The target was a co-chaperone DjlA N-terminal domain-containing protein from Cyanobacteriota.

Target sequence: MPKGRKTANPDEVYGDDTSDANEIVLELEEAFLVILLLANDADGEVAPEERQALAVTLERMNLFKYLSTEEIEEMFDRTSNIFEQYSVDTIFDAAKKALAMELRETAFAAATYLVFADGIVTEEEGNFLGQLWGDLEISDETAQKIIEVMEIMHRA

Starting minibinder: RSFLSALRSSPDFGDRLIENIFETLFEILLIIARRRGGLSSEEREAFVERLKRRYERRIERLRRR

Here is the predicted structure of the unmutated complex.
Amino acid sequence: MPKGRKTANPDEVYGDDTSDANEIVLELEEAFLVILLLANDADGEVAPEERQALAVTLERMNLFKYLSTEEIEEMFDRTSNIFEQYSVDTIFDAAKKALAMELRETAFAAATYLVFADGIVTEEEGNFLGQLWGDLEISDETAQKIIEVMEIMHRA
Amino acid sequence: RSFLSALRSSPDFGDRLIENIFETLFEILLIIARRRGGLSSEEREAFVERLKRRYERRIERLRRR
Repeated sequence: MPKGRKTANPDEVYGDDTSDANEIVLELEEAFLVILLLANDADGEVAPEERQALAVTLERMNLFKYLSTEEIEEMFDRTSNIFEQYSVDTIFDAAKKALAMELRETAFAAATYLVFADGIVTEEEGNFLGQLWGDLEISDETAQKIIEVMEIMHRA
Repeated sequence: RSFLSALRSSPDFGDRLIENIFETLFEILLIIARRRGGLSSEEREAFVERLKRRYERRIERLRRR
């Protein structure tokens, strides 16, 4: 009974009509990738260690560990094409809808980890995290705990 | 959304984001090749060079828009 249908339903494969009229639908992997890419670009620059941290974070996630290199390339190509075709607001809304609440917390934790990756949090990155947890509808209590853990990690 | 406005205000946001996507892909594939084992250092470098060339062609096409 609890057999999750993970197979993409042909009805869920969106064509031109749905992409023009409403929102795109992201796969779970794409939703994580979108949020983490935005986190890496939060201050308008991506340092090499931030890019490396993103790559390590994604590679360790169960969603990416079983993918072939070809499947990962295709996912990044699809994500690139999505960013070329849609506003970032539309793409973020699609990412939010693809993530159940517990996975939104996971995405926020990963984004926070990336923002702290070089030990320096810019004002822009701090603002991004504060707004991100609000937009993902994560409780203040959970978001503050996540930030506190990262601050503790970087005390020295 | 307000948290995205700073990102959009950067004059090269779109091109920078696309570059970062493919640079990140590059790093992931390198990590996977190293972590999963089975590739020599030479094979890994050859794989990375093939991806680098593919990525550079993609970026060139985007910049001609």

All structures and binding outcomes described here were computed, and none was measured.

The first round introduced Ile21Lys, Leu29Pro, Phe47Met and Arg58Glu into the starting binder. In the second helix, Ile21 had rested on target Leu37, Phe76, Ser80 and Phe83, and Leu29 on target Thr69, Ile72 and Glu73. In the third, Phe47 had touched target Thr69, while Arg58 paired with target Asp77 and hydrogen-bonded to Ser80 and Asn81. The variant ranked lower, and the starting design remained the parent. No reliable pose emerged. A buried lysine, a helix-breaking proline and a glutamate facing an aspartate were all plausible causes.

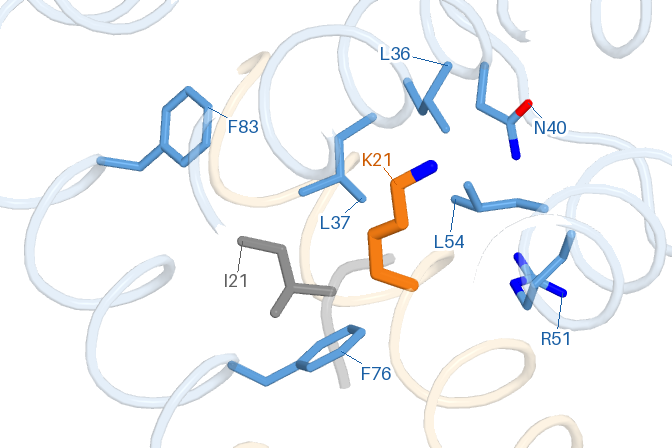
Ile21Lys, overlaid on the parent's pose near target Leu37, Phe76 and Phe83, with the old side chain gray, the new one orange and target residues blue. Throughout, dashed lines are the polar contacts of just the one model drawn; a bond that most other predictions lack is treated as absent in the text.

Round two tested Leu62Gln, at a third-helix position that lay against target Glu84. Computed binding was essentially unchanged, and the parent was kept. The glutamine only grazed Glu84, suggesting that the leucine's contact had contributed little.

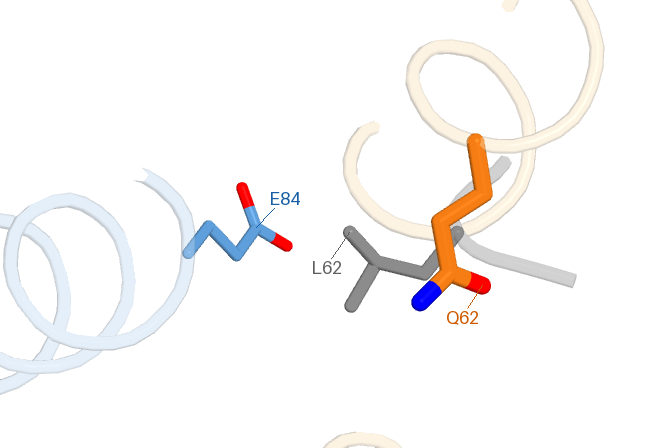
Leu62Gln beside target Glu84.

Round three combined Phe3Leu, Ser5Glu, Asp15Arg and Leu62Val. Phe3, in the first helix, had contacted target Phe92, Phe128, Gln131 and Asp135, and Leu62 target Glu84; Ser5 and Asp15 had no lasting partners. The variant ranked level with the parent and was set aside. Leu3 kept only Phe128 and Gln131, Val62 hardly reached Glu84, and the new charges stayed off the interface, which probably explained their tolerance.

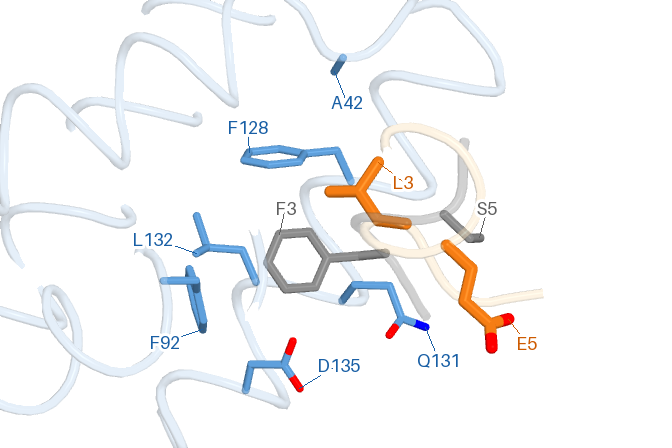
Phe3Leu and Ser5Glu, with target Phe92, Phe128, Gln131 and Asp135.

In round four, Leu25Met altered a second-helix residue seated on target Ile72, Glu73 and Phe76. It was expected neither to help nor to hurt, and the leucine stayed. Methionine gave up Ile72 but held the other partners, apparently an adequate hydrophobic substitute.

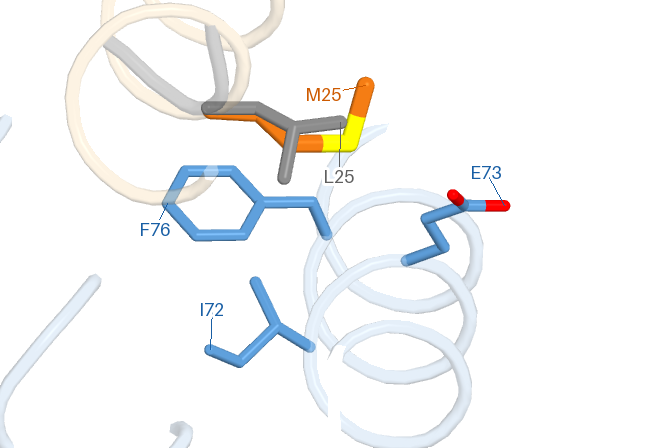
Leu25Met near target Ile72, Glu73 and Phe76.

Round five made the single mutation Arg58His, replacing the arginine that bonded to target Asp77, Ser80 and Asn81. Computed binding rose sharply, and this variant became the parent. The pose shifted, and His58 lay against target Phe76, Ser80 and Glu84 while hydrogen-bonding to Asp77 and Glu84. A compact ring that both packs and forms hydrogen bonds may have suited this partly aromatic, partly acidic surface better than a long, flexible cation.

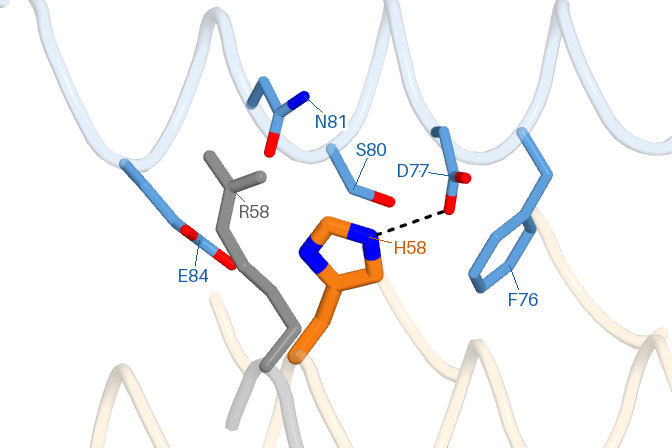
Arg58His with target Phe76, Asp77, Ser80, Asn81 and Glu84, the old binder overlaid on the new pose.

Phe3Asn, Leu17Asn, Arg35Pro and Leu51Ile followed in round six. Phe3 had been nestled among target residues including Leu38, Phe92, Phe128 and Leu132. In the second helix, Leu17 had touched target Asp41 and Arg35 had skimmed Glu59; in the third, Leu51 had met target Glu73 and Phe76. The ranking barely moved, so the parent stood. Asn17 hydrogen-bonded to Asp41, Pro35 remained marginal and Ile51 preserved the leucine's contacts. Asn3 lost nearly all its packing, hinting that the aromatic ring was dispensable.

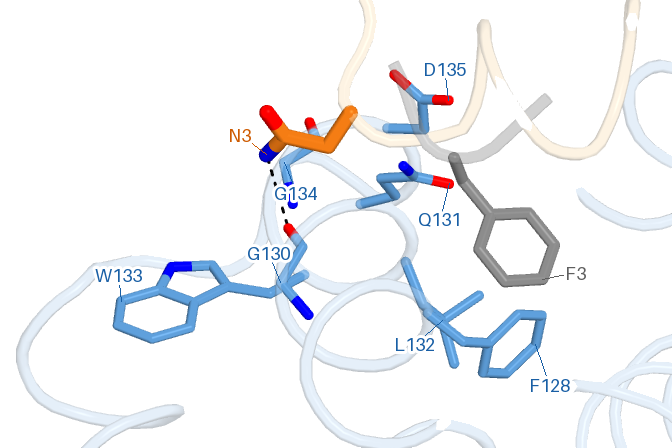
Phe3Asn near target Phe128, Gln131, Leu132 and Asp135.

Round seven comprised Leu4Lys, Leu7Met, Leu29Lys and His58Leu. In the first helix, Leu4 had contacted target Asp89 and Phe92, and Leu7 target Leu38 and Ala42. Leu29 had covered target Ile72 and Phe76, and His58 had bonded to target Asp77 and Glu84. The variant underperformed badly in silico and was dropped. Lys4 and Lys29 formed salt bridges with target Asp93 and Asp77, respectively, and Met7 moved to Val88, but Leu58 had no stable partner. The new ion pairs probably could not offset losing the histidine and placing a charge against Phe76, although no mutation was isolated.

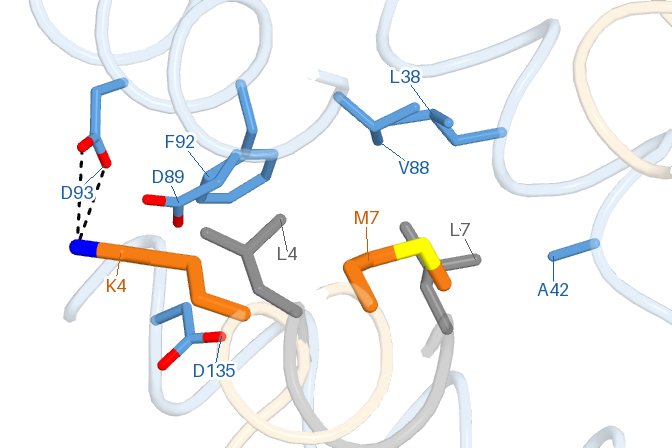
Leu4Lys and Leu7Met near target Leu38, Val88, Phe92 and Asp93.

Round eight paired Leu17Tyr with Arg50Tyr. Leu17 had adjoined target Asp41, and Arg50, in the third helix, had formed a salt bridge with target Glu73. Together they were predicted to impair binding severely, and neither was retained. Tyr17 turned to target Leu38 and Val88, while Tyr50 scarcely met Glu73. Either the lost charge pairing or the added bulk at position 17 could have been responsible.

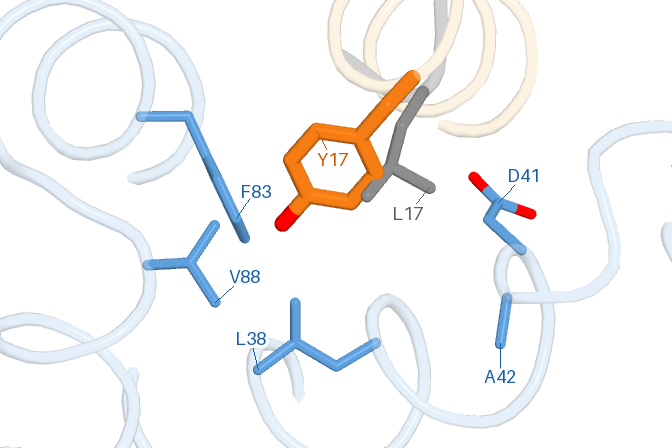
Leu17Tyr among target Leu38, Asp41 and Val88.

In round nine, Arg65Glu reversed the charge of the binder's C-terminal residue, which had hydrogen-bonded to the backbone of target Glu84. Computed binding fell steeply, leaving the parent in place. Glu65 found no steady contact, and the distant salt bridge between binder Glu27 and target Arg51 disappeared. Glutamate cannot donate the arginine's hydrogen bond and may have been repelled by this acidic target.

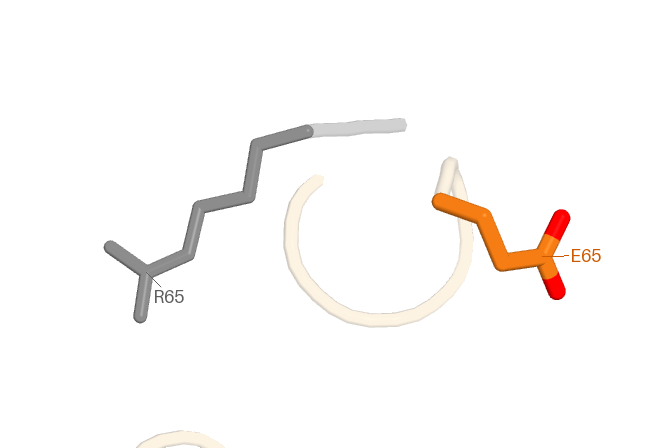
Arg65Glu, with the old binder overlaid on the new pose and no target residue close enough to be drawn.

Round ten examined Leu39Phe, in the loop between the second and third helices, where the leucine had just brushed target Thr69. The mutation was expected to hurt greatly and was discarded. Phe39 made no persistent contact, and the pose shifted, separating binder Phe3 from target Leu132. The local contacts did not explain so large an effect.

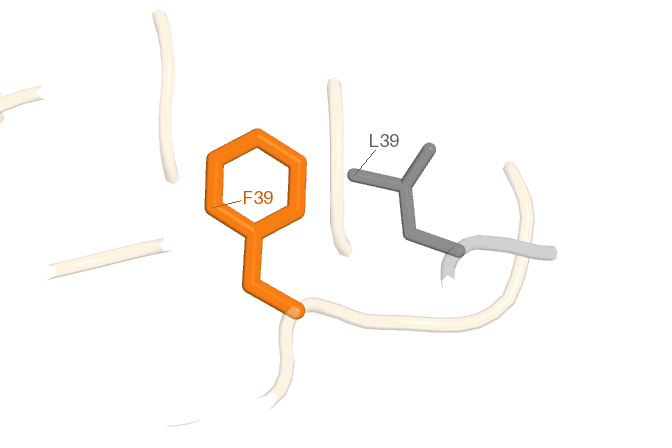
Leu39Phe, with the old binder overlaid on the new pose and no target residue within drawing range.

Round eleven brought Ile18Leu and Glu23Ser to the second helix. Ile18 had lightly touched target Phe83, and Glu23 had formed a salt bridge with target Arg51. The pair was predicted to improve binding, and both mutations passed into a new parent. Leu18 still only grazed Phe83, while Ser23 hydrogen-bonded to Arg51. Removing a negative charge may have helped against an acidic target, but the contacts offered no clear explanation, and neither mutation could be credited alone.

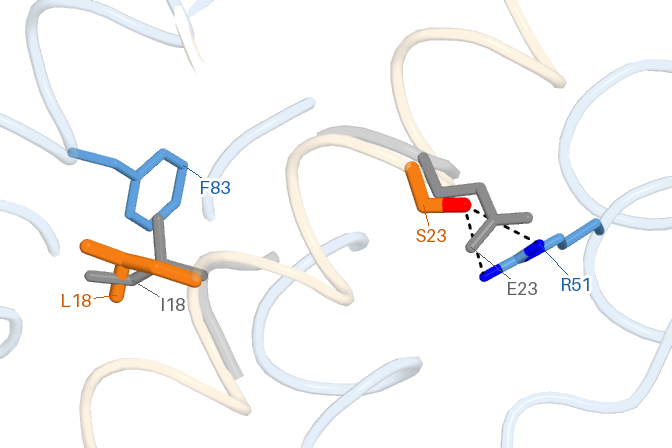
Glu23Ser and Ile18Leu with target Arg51 and Phe83.

Round twelve applied Ser2Gly, Phe47His, Leu51Lys and Arg61Ile. Ser2 had skimmed target Gln131 and Asp135. Along the third helix, Phe47 had covered target Thr69, Ile72 and Glu73, Leu51 had met Glu73 and Phe76, and Arg61 had bonded to Asn81 and Glu84. This variant ranked far lower and went no further. Gly2 remained peripheral, His47 and Ile61 disengaged, and Lys51 paired with Glu73 but left Phe76. Binder Phe26 also lost Phe76, so reduced hydrophobic cover of that target ring was a plausible cause.

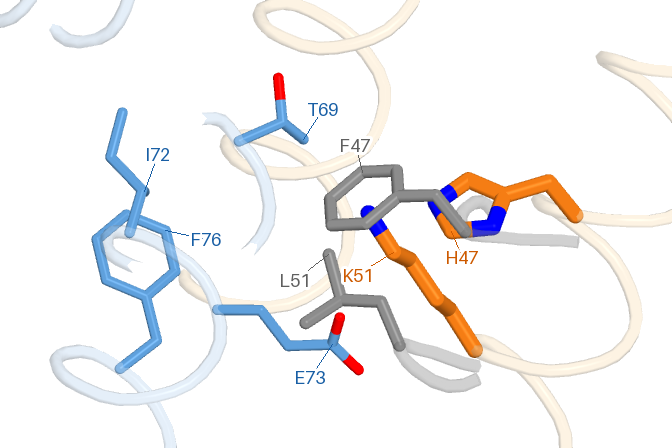
Leu51Lys and Phe47His near target Thr69, Ile72, Glu73 and Phe76.

Ala6Phe and Glu27Ile made up round thirteen. Ala6, in the first helix, had touched target Phe128, and Glu27, in the second, had paired with target Arg51. Computed binding held steady, as did the parent. Phe6 additionally reached target Glu124, and Ile27 lay against Arg51 without a salt bridge, suggesting that this ion pair was expendable.

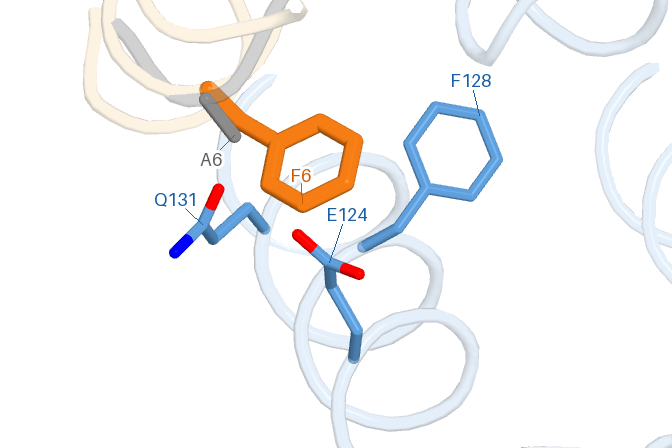
Ala6Phe beside target Glu124, Phe128 and Gln131.

Round fourteen combined Phe3Leu, Thr24Ser, Arg36Lys and Phe47Ala. Phe3 had occupied its site around target Phe92 and Phe128, and Phe47 its site around Ile72. Thr24, in the second helix, had touched target Leu37 and hydrogen-bonded to Asp41 and Arg51, while the loop residue Arg36 bonded to the backbone of target Phe64, Lys65 and Leu67. The variant performed comparably in silico and was not adopted. Leu3 and Ala47 covered less surface, but Ser24 kept the threonine's hydrogen bonds and Lys36 still bound the backbone of Lys65 and Leu67. Preserving these polar links may have sufficed.

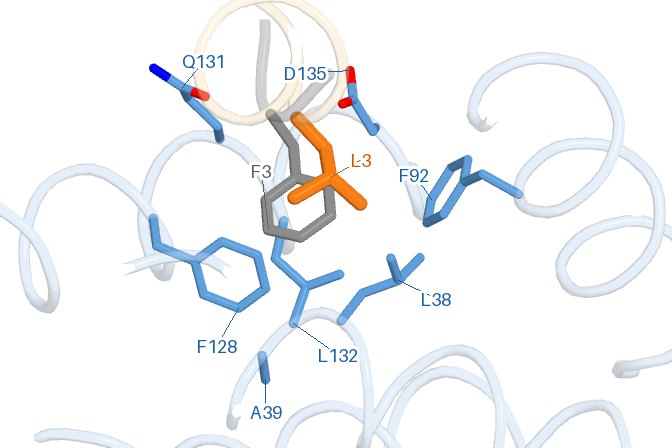
Phe3Leu among target Leu38, Phe92, Phe128 and Asp135.

In round fifteen, Phe22Leu accompanied Arg36Lys. Phe22, in the second helix, had rested on target Ser80 and Glu84, and Arg36 had gripped the target backbone from Phe64 to Leu67. No appreciable change in binding was predicted, and the parent remained. Leu22 kept Ser80, while Lys36 bonded to the Leu67 backbone and lay along target Ser68 and Thr69. Each replacement apparently preserved enough of the original chemistry.

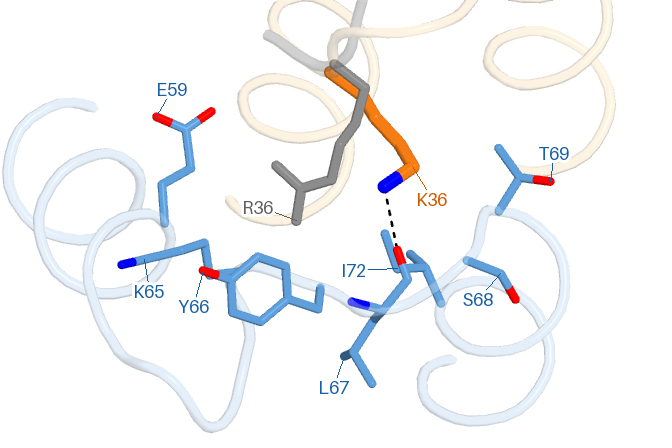
Arg36Lys near target Lys65, Leu67, Ser68 and Thr69.

Round sixteen tested Glu27Gln and Arg61Ile, at residues that had formed salt bridges with target Arg51 and Glu84, respectively. The variant ranked alongside the parent without displacing it. Gln27 still lay against Arg51, and Ile61 barely reached Glu84. Both bridges thus seemed optional, making Arg61Ile an unlikely sole cause of the decline in round twelve.

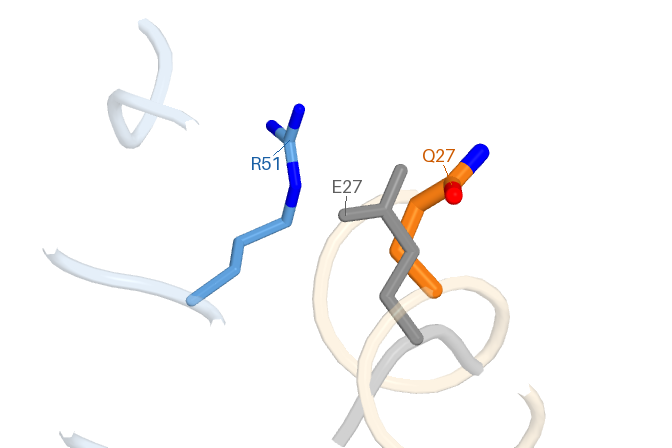
Glu27Gln beside target Arg51.

Round seventeen introduced Phe22Tyr and Arg36Tyr, where the phenylalanine had contacted target Ser80 and Glu84 and the arginine had bonded to the target loop containing Leu67. Computed binding went down substantially, and the pair was rejected. In a shifted pose, Tyr22 kept Ser80 and hydrogen-bonded to target Asp77, but Tyr36 had no lasting contact. Since lysine had been tolerated, position 36 probably needed a long, basic hydrogen-bond donor, though Tyr22 may have contributed.

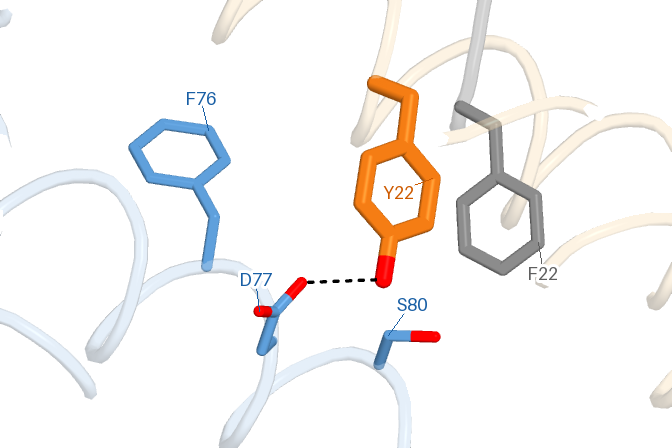
Phe22Tyr with target Phe76, Asp77 and Ser80, the old binder overlaid on the new pose.

Round eighteen comprised Phe3Lys, Thr24Arg, Glu27Lys and Leu29Phe. Phe3 had packed broadly around target Phe92 and Phe128, Thr24 had contacted target Leu37, Asp41 and Arg51, Glu27 had paired with Arg51, and Leu29 had covered target Ile72 and Phe76. The variant outperformed the parent in silico and replaced it. The pose shifted, leaving Lys3 on Phe128 alone. Arg24 lay against Leu37 and Asp41 and bonded to the backbone of target Asn40, while Lys27 bonded to the backbone of target Gly44 and touched Val46. Phe29 extended its patch to target Leu33 and Met75. Fuller hydrophobic packing and basic side chains at an acidic loop were both plausible benefits, but could not be separated.

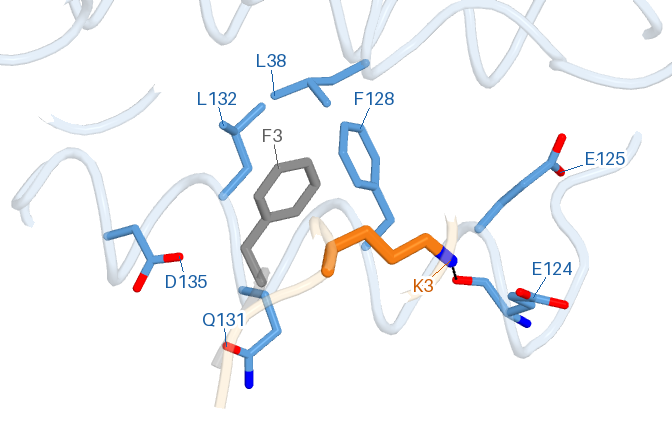
Phe3Lys near target Glu124, Glu125, Phe128 and Asp135.

In round nineteen, Lys3Leu and Leu4Phe changed first-helix residues that had touched target Phe128 and Leu38, respectively. Computed binding stayed about the same, and the parent was retained. Leu3 moved onto target Leu37, Leu38 and Ala42, Phe4 reached target Val88, Phe92 and Phe128, and both formed backbone hydrogen bonds. Extra contacts here brought no evident gain, suggesting that this end of the binder was not limiting.

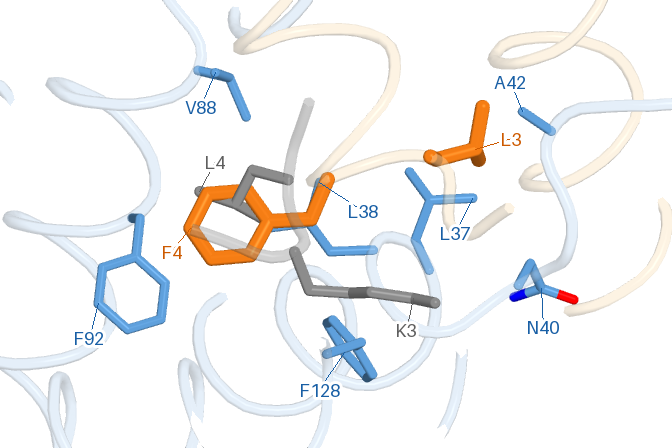
Lys3Leu and Leu4Phe with target Leu37, Leu38, Phe92 and Phe128, the old binder overlaid on the new pose.

The best design was therefore that of round eighteen, carrying Phe3Lys, Ile18Leu, Glu23Ser, Thr24Arg, Glu27Lys, Leu29Phe and Arg58His. It ranked far above the start, with a confidently predicted interface.

Final sequence: RSKLSALRSSPDFGDRLLENIFSRLFKIFLIIARRRGGLSSEEREAFVERLKRRYERHIERLRRR

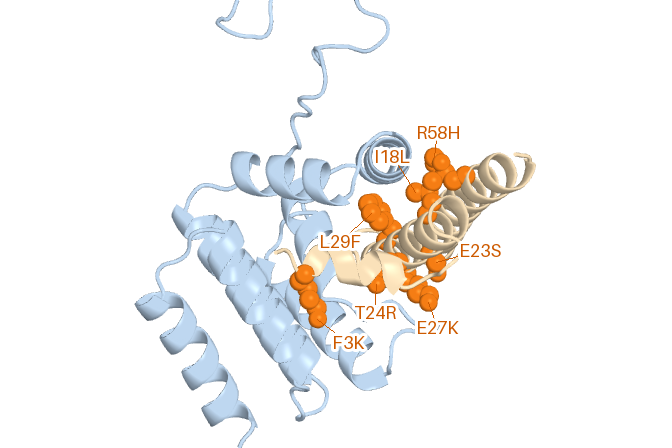
The final complex, with the target pale blue, the binder pale orange and side chains that differ from the start as orange spheres.

Overall, the predictions favored hydrophobic cover of target Leu37, Ile72, Phe76 and Phe83, supplied by binder positions 21, 25, 26, 28, 29, 32 and 51 and by Tyr55. Histidine at position 58, packing on target Phe76 and bonding to Asp77, gave the only gain traceable to one mutation. Around this core, the models favored basic binder residues: arginines at 50 and 54 facing target Glu73 and Asp77, arginine or lysine at 36 for the Leu67 backbone, and, as part of a combined change, Arg24 and Lys27 at the target's Asn40 to Gly44 loop. Binder positions 3, 61 and 62 appeared permissive. The predictions argued against glutamate at 65 and phenylalanine at 39, each tested alone. Less certainly, because these came in combinations, they disfavored lysine at 21, 29 or 51, proline at 29, tyrosine at 36 or 50, and glutamate or leucine at 58.